The target is a DUF4258 domain-containing protein from Methylorubrum.

Target sequence: MDTQSIDVSYQAEPGYDRLSDSEKAEVADRLGNPAAHPELHRHVADDRVLTRIGRTKRVLWTRSEDGRARILSVVDRAGL

Starting antibody Fv, with heavy (HC) and light (LC) chains each numbered sequentially: VH: EVQLVESGGGLVKPGGSLKLSCTASGFTFSDSYMSWVRQTPEKRLEWVAFISKDGSKKYYPDTVKGRFTISRDNAENTLYLQMSSLKSEDTAIYYCARRTQYGFDYWGLGTTLTVSS VL: DIQMTQSPSSLSASLGGRVTITCKASQDIIIFVAWYQHKPGKGPRLLIHYTSILQPGIPSRFSGSGSGRDYSFSISNLEPEDVATYYCLQNLESYSFGAGTKLELK

Predicted structure:
Amino acid sequence: MDTQSIDVSYQAEPGYDRLSDSEKAEVADRLGNPAAHPELHRHVADDRVLTRIGRTKRVLWTRSEDGRARILSVVDRAGL
Amino acid sequence: EVQLVESGGGLVKPGGSLKLSCTASGFTFSDSYMSWVRQTPEKRLEWVAFISKDGSKKYYPDTVKGRFTISRDNAENTLYLQMSSLKSEDTAIYYCARRTQYGFDYWGLGTTLTVSS
Amino acid sequence: DIQMTQSPSSLSASLGGRVTITCKASQDIIIFVAWYQHKPGKGPRLLIHYTSILQPGIPSRFSGSGSGRDYSFSISNLEPEDVATYYCLQNLESYSFGAGTKLELK
Repeated sequence: MDTQSIDVSYQAEPGYDRLSDSEKAEVADRLGNPAAHPELHRHVADDRVLTRIGRTKRVLWTRSEDGRARILSVVDRAGL
Repeated sequence: EVQLVESGGGLVKPGGSLKLSCTASGFTFSDSYMSWVRQTPEKRLEWVAFISKDGSKKYYPDTVKGRFTISRDNAENTLYLQMSSLKSEDTAIYYCARRTQYGFDYWGLGTTLTVSS
Repeated sequence: DIQMTQSPSSLSASLGGRVTITCKASQDIIIFVAWYQHKPGKGPRLLIHYTSILQPGIPSRFSGSGSGRDYSFSISNLEPEDVATYYCLQNLESYSFGAGTKLELK
């Protein structure tokens, strides 16, 4: 499962846990190969990246020194 | 309605121990991430512990790591905070809080710990 | 560590007036700001998350805005029940609260 290569921070766990299995697979794919869809990624301050998932979700992440993607936060504006 | 009720606060000497409890109702406790947050006498708010839904993952700031242990009993809808090696700076009102992606969305009324000789 | 510098520490305002409270983060927090109201003898109440999104049941006279490092929270048409201490919170990485702003009525 591609999600095993993803490091989820503790503050991101509640938002990540609400993602569907297909959305989690999308996270693993898009964070694992960000060059494939450059329009979905926005570089923000420091080494952080904000990536679009599905229609309404955003994932904030960084590349760890060990090469894994570390998820810092998950946002879903449609759930409001 | 969501309710969180803390108990177990009191007066403790430095170096002592105390266990806080929080009873939850009005939501499915086992489906929720939980935290403890404290308010110091200076009115500052500080997060002190976080626990996953099944209790398998626990996180603490460095200020309390190694001294505080968060735990939960999902069958009893109860959250715990075991505190040891207490210091005067641990004096605070301790709140039980539910954690979502939006932050700490529901808090109890608090229980007071005073660490004093 | 992300520090949140909240100002002012206290303020007085008249009924029906407007106040603005600010929080400045030590680094870009991207919109990951929440605002809380805290009254003595009660637990804090979440008012706003993600900078500007009101929690259900919170009146529209409460508002928030900001980006990057700079965030603002405002209350318009002040009412007596708004007497409280207000806190910002960042939750981008770990959790850091501002020092709080005590609001009193004149």

All structures and binding changes described here are computed predictions, not measurements.

## Trial 1: HC Y33K and LC F32Y

What happens when HC Y33K in CDR-H1 is paired with LC F32Y in CDR-L1? The design is predicted to bind far more weakly, and the parent (the best design so far) stays. HC Y33 lies against target E13 and P14, and LC F32 against target L60, S73 and V75. The variant cannot be placed reliably, so either the lost ring or the added hydroxyl could be responsible.

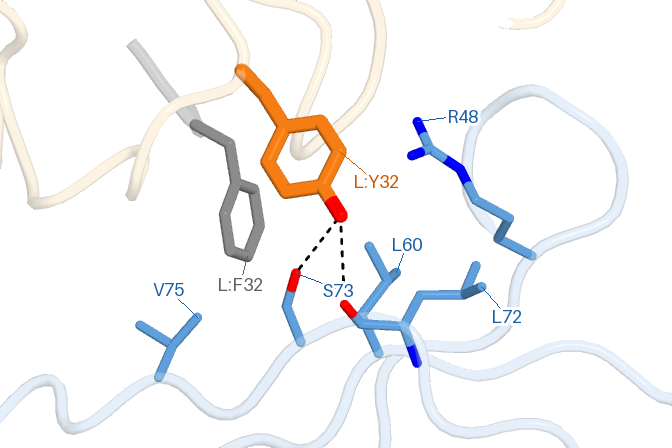
LC F32Y near target R48, L60, L72, S73 and V75, with the old side chain gray, the new one orange and target residues blue. Only one of the repeated predictions is pictured each time, with dashes for its possible hydrogen bonds; the description keeps to bonds found in a majority of the models.

## Trial 2: HC Y59T and LC I53V

How does HC Y59T in CDR-H2 fare alongside LC I53V in CDR-L2? The modelled interface deteriorates sharply, and both are dropped. HC Y59 rests on target Y10, whereas LC I53 only grazes target R77 and L80. Losing the aromatic contact seems the likelier cause, but the variant has no dependable structure to show it.

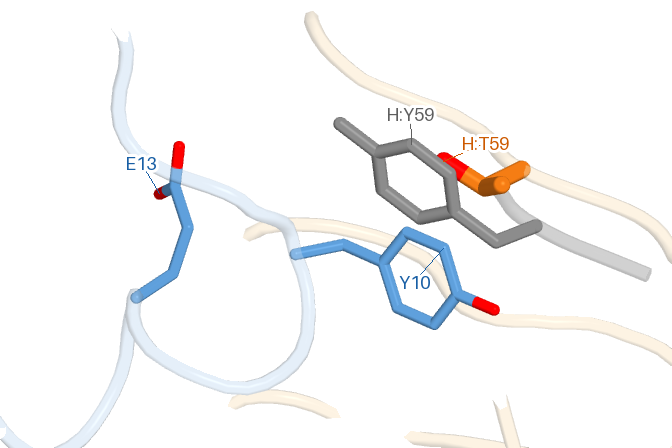
HC Y59T with target Y10 and E13.

## Trial 3: HC Y59S

What does HC Y59S do on its own? It is expected to reduce affinity, so the parent stays. The binding geometry becomes uncertain, but this time only one residue has changed. Serine is probably too small to replace the ring that meets target Y10.

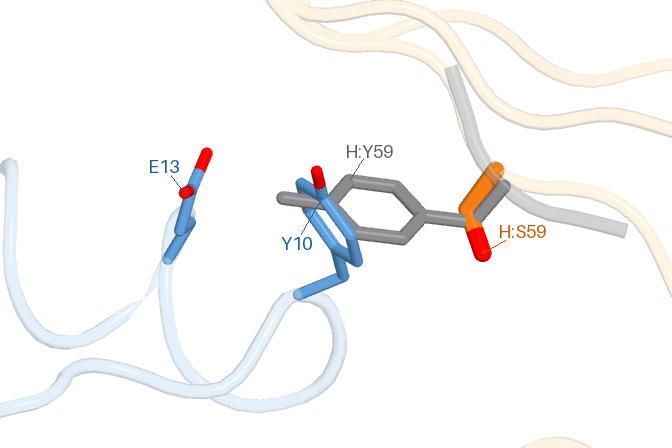
HC Y59S beside target Y10 and E13.

## Trial 4: HC K57H and LC S94F

What follows from HC K57H in CDR-H2 with LC S94F in CDR-L3? The pair is predicted to bind much worse and is discarded. In the parent, HC K57 forms a salt bridge with target E13, and LC S94 hydrogen-bonds to target Y10. Histidine is mostly uncharged and phenylalanine is bulky, so either could disrupt the site, and no trustworthy pose emerges to separate them.

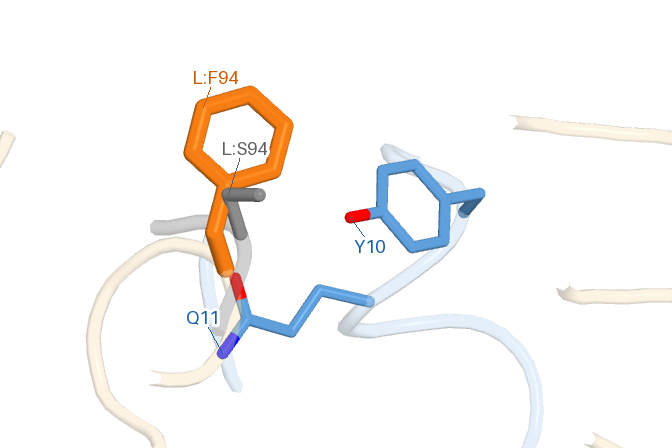
LC S94F with target Y10 and Q11.

## Trial 5: LC I53V

Does LC I53V matter by itself? Predicted affinity is essentially unchanged, and the parent stays. Valine keeps a faint contact with target L80 and gives up an equally faint one with target R77. This position appears peripheral, which points to HC Y59T as the main problem in trial 2.

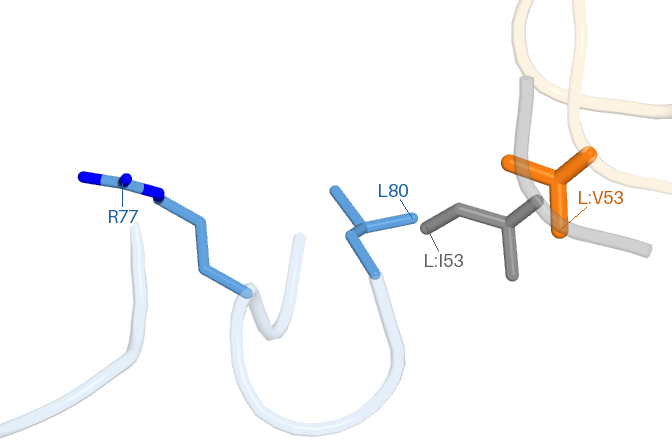
LC I53V near target R77 and L80.

## Trial 6: LC Y50P

What is the effect of LC Y50P in CDR-L2? The variant is predicted to bind about as well as the parent and is not adopted. Tyrosine sits against target V75, while proline merely brushes target V75 and L80. HC Y102 and LC H49 lose target L80, but LC I31 gains target R77. LC S94 trades its hydrogen bond to target Y10 for a backbone one to target Q11. The gains may offset the losses.

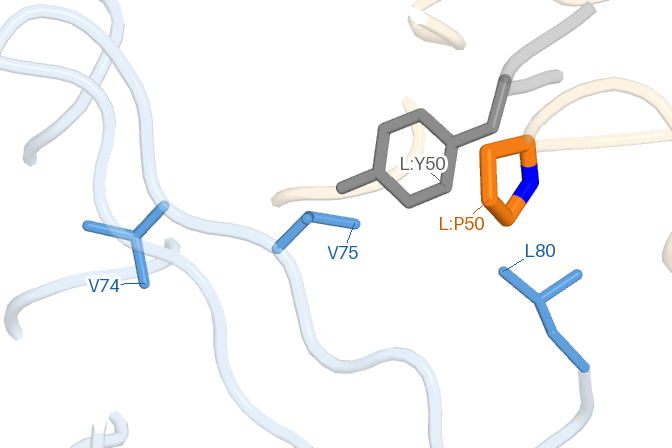
LC Y50P with target V74, V75 and L80.

## Trial 7: HC K53S and HC Y59L

How do HC K53S and HC Y59L, both in CDR-H2, work together? They are expected to reduce affinity greatly, and neither is kept. Serine cannot reproduce the salt bridge from HC K53 to target D17, and leucine offers target Y10 no aromatic face. The variant's placement is unreliable, and each substitution's share is unknown.

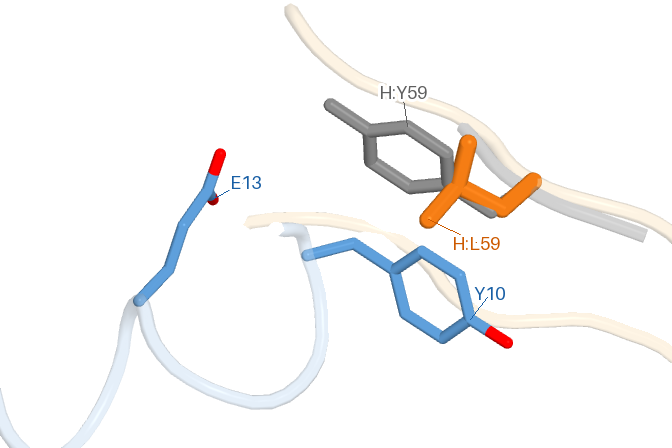
HC Y59L near target Y10 and E13, with the variant laid onto the earlier design's pose.

## Trial 8: HC Y102M

What comes of HC Y102M in CDR-H3? The modelled interface holds about level, and the parent stays. Tyrosine leans on target L80, whereas methionine finds no lasting partner, and LC H49 loses target L80 too. As in trial 6, these contacts with the target's final loop appear dispensable.

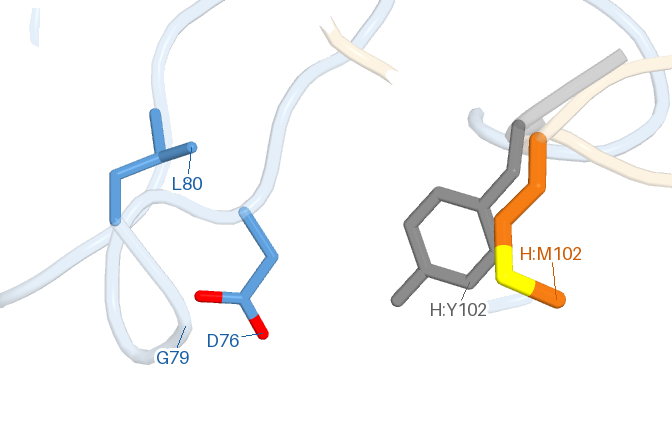
HC Y102M near target D76, G79 and L80.

## Trial 9: HC Y33E and LC L92V

What if HC Y33E accompanies LC L92V in CDR-L3? The result is predicted to bind far more weakly and is set aside. HC Y33 covers target E13 and P14, while LC L92 touches target L60 and makes a backbone hydrogen bond to target Q11. No reliable complex emerges. Glutamate might be repelled by target E13, though lysine also fared badly here, so ring loss may matter more than charge. Neither was tested alone.

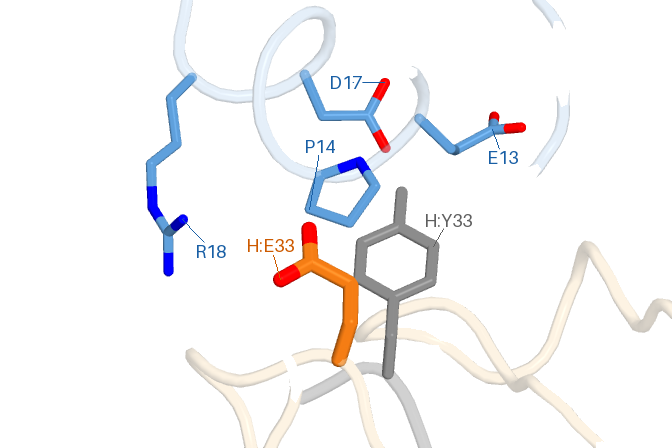
HC Y33E with target E13, P14, D17 and R18.

## Trial 10: LC F32L and LC S94G

Where do LC F32L and LC S94G take the design? Together they are expected to enhance affinity, and the variant becomes the parent. Leucine retains target S73 but lets go of target L60 and V75. Glycine loses the hydrogen bond to target Y10 and only skims target Y10 and Q11. These losses do not explain the gain, though smaller side chains might let the loops settle more comfortably.

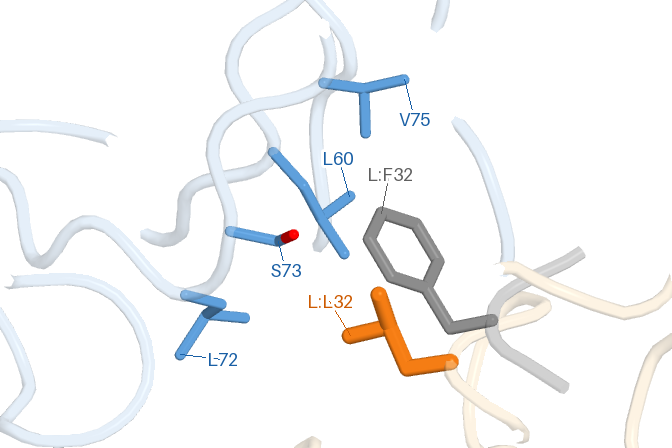
LC F32L with target L60, L72, S73 and V75.

## Trial 11: LC N91I and LC Y95F

What do LC N91I and LC Y95F in CDR-L3 bring? The modelled interface improves, and both are carried forward. LC N91 hardly reaches target Q11, but LC I91 forms a backbone hydrogen bond to it, as does LC G94. LC F95 keeps the tyrosine's contacts with target Y10 and Q11, and HC R99 gains target P14.

In exchange, HC Y59 loses a hydrogen bond to target E13, LC I30 leaves target R48, and LC L32 loosens from target S73. A better-seated CDR-L3 backbone may outweigh this, but neither substitution can be credited alone.

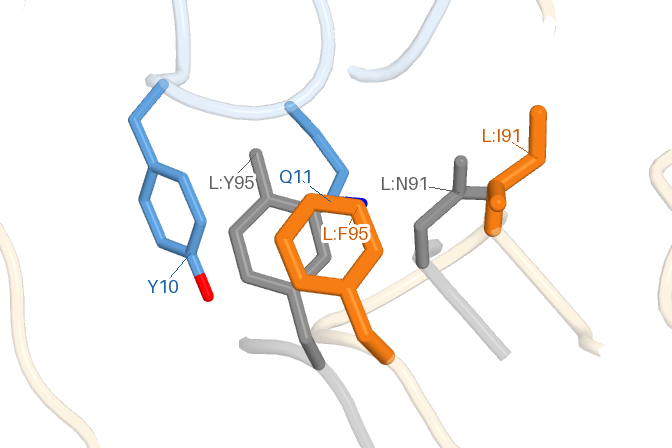
LC Y95F and LC N91I beside target Y10 and Q11.

## Trial 12: LC L32F

What happens when LC L32F restores the original residue? The design is predicted to bind worse, so leucine stays. Leucine is only lightly in touch with target S73 and V75. Phenylalanine presses against both and against target L60, and LC D28 gains target A45. The extra contacts do not account for the outcome, but this isolated change suggests that the smaller residue suits the current parent.

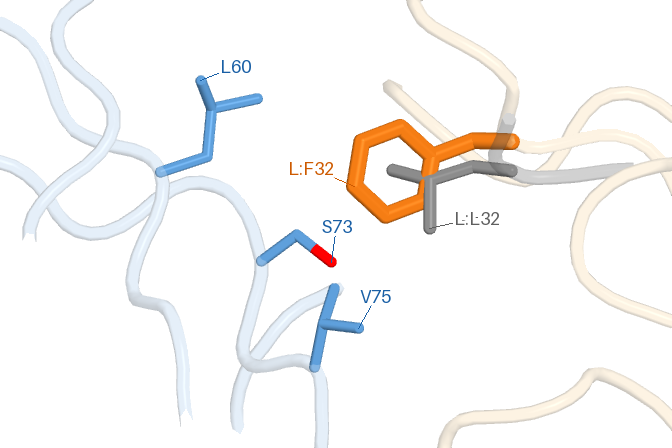
LC L32F with target L60, S73 and V75.

## Trial 13: LC E93M

How does LC E93M in CDR-L3 compare with the parent? It is expected to reduce affinity and is dropped. Glutamate makes marginal contact with target Q11 and R48, and methionine retains only the former. The negative charge probably complements target R48 even without a steady salt bridge.

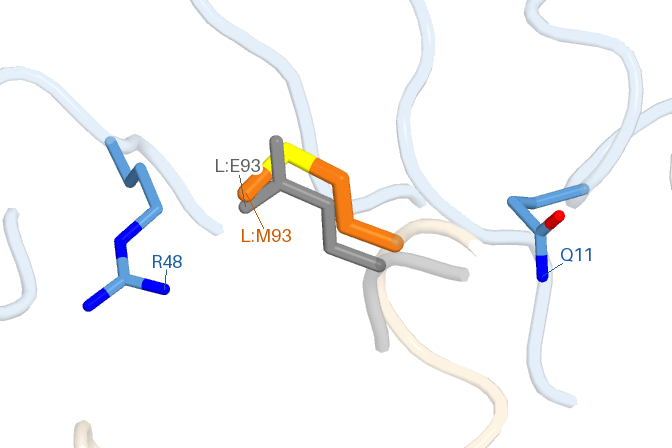
LC E93M near target Q11 and R48.

## Trial 14: HC R99L

What does HC R99L in CDR-H3 change? The variant is predicted to bind more tightly and becomes the parent. Leucine gives up arginine's hydrogen bond to the target Q11 backbone but stays against target P14. HC F50 gains target E13, LC D28 gains target A45, and the backbone hydrogen bond from LC I91 to target Q11 passes to LC L92. A nonpolar side chain plausibly suits the proline ring and avoids the cost of burying a charge.

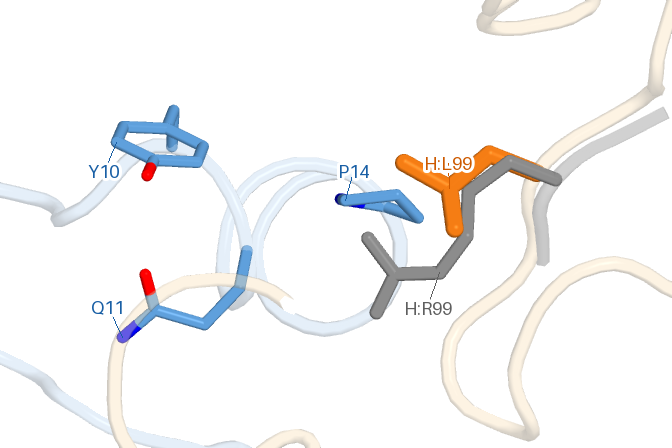
HC R99L with target Y10, Q11 and P14.

## Trial 15: HC Q101E

Does HC Q101E in CDR-H3 make a difference? Predicted binding is about the same, and the parent stays. Glutamine sits loosely by target P14, G15, R18 and V74. Glutamate forms a salt bridge with target R18, and HC K57 picks up a packing contact with target E13. The cost of stripping water from the charges may cancel the attraction.

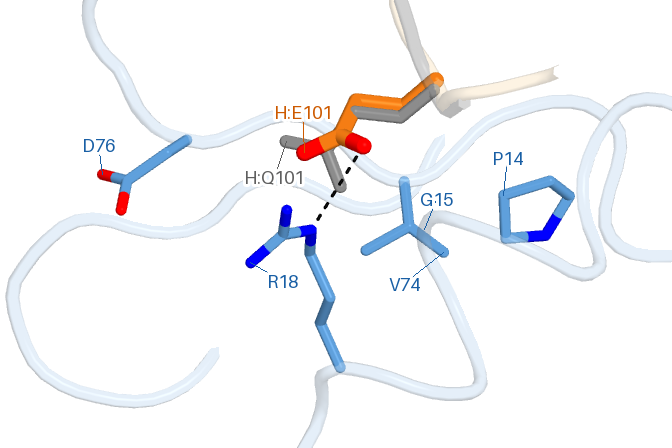
HC Q101E near target P14, G15, R18, V74 and D76.

## The design and its target

The best design comes from trial 14 and carries HC R99L with LC F32L, N91I, S94G and Y95F. It is predicted to bind far better than the starting Fv, with a confidently modelled interface.

Final sequence: VH: EVQLVESGGGLVKPGGSLKLSCTASGFTFSDSYMSWVRQTPEKRLEWVAFISKDGSKKYYPDTVKGRFTISRDNAENTLYLQMSSLKSEDTAIYYCARLTQYGFDYWGLGTTLTVSS VL: DIQMTQSPSSLSASLGGRVTITCKASQDIIILVAWYQHKPGKGPRLLIHYTSILQPGIPSRFSGSGSGRDYSFSISNLEPEDVATYYCLQILEGFSFGAGTKLELK

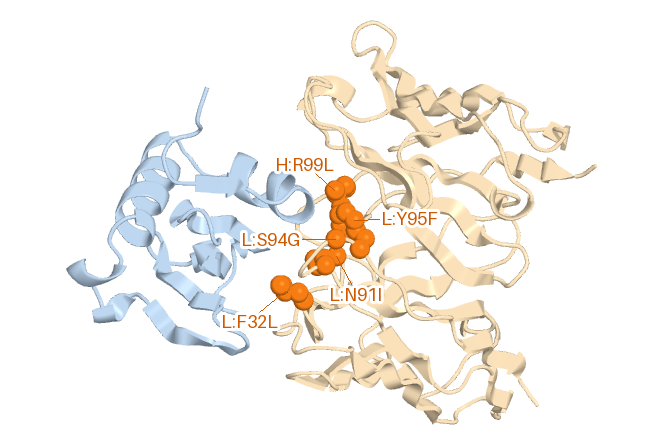
The whole final complex, with the target pale blue, the binder pale orange and side chains that differ from the start as orange spheres.

The predictions favor an aromatic and nonpolar surface over the target's helical stretch from Y10 to P14. HC W47, F50 and Y59 and LC F95 surround target Y10, while HC Y33 and L99 meet target P14. Target Q11 takes backbone hydrogen bonds from LC L92 and G94.

Around this core, the favored design pairs HC K53 with target D17, HC K57 with target E13, and LC E93 with target R48, although only the last of these residues was tested alone. Along the target's strands, LC I30, L32 and L92 supply aliphatic contacts, with leucine preferred to phenylalanine at LC 32. LC 50, LC 53, HC 101 and HC 102 tolerate the substitutions tried.

The predictions argue against shrinking HC Y59 or removing the charge at LC E93 and, less certainly, against a charged residue at HC 33 or bulk at LC 94. They also caution against adding contacts for their own sake, since neither a larger ring at LC 32 nor a new salt bridge to target R18 improves predicted binding.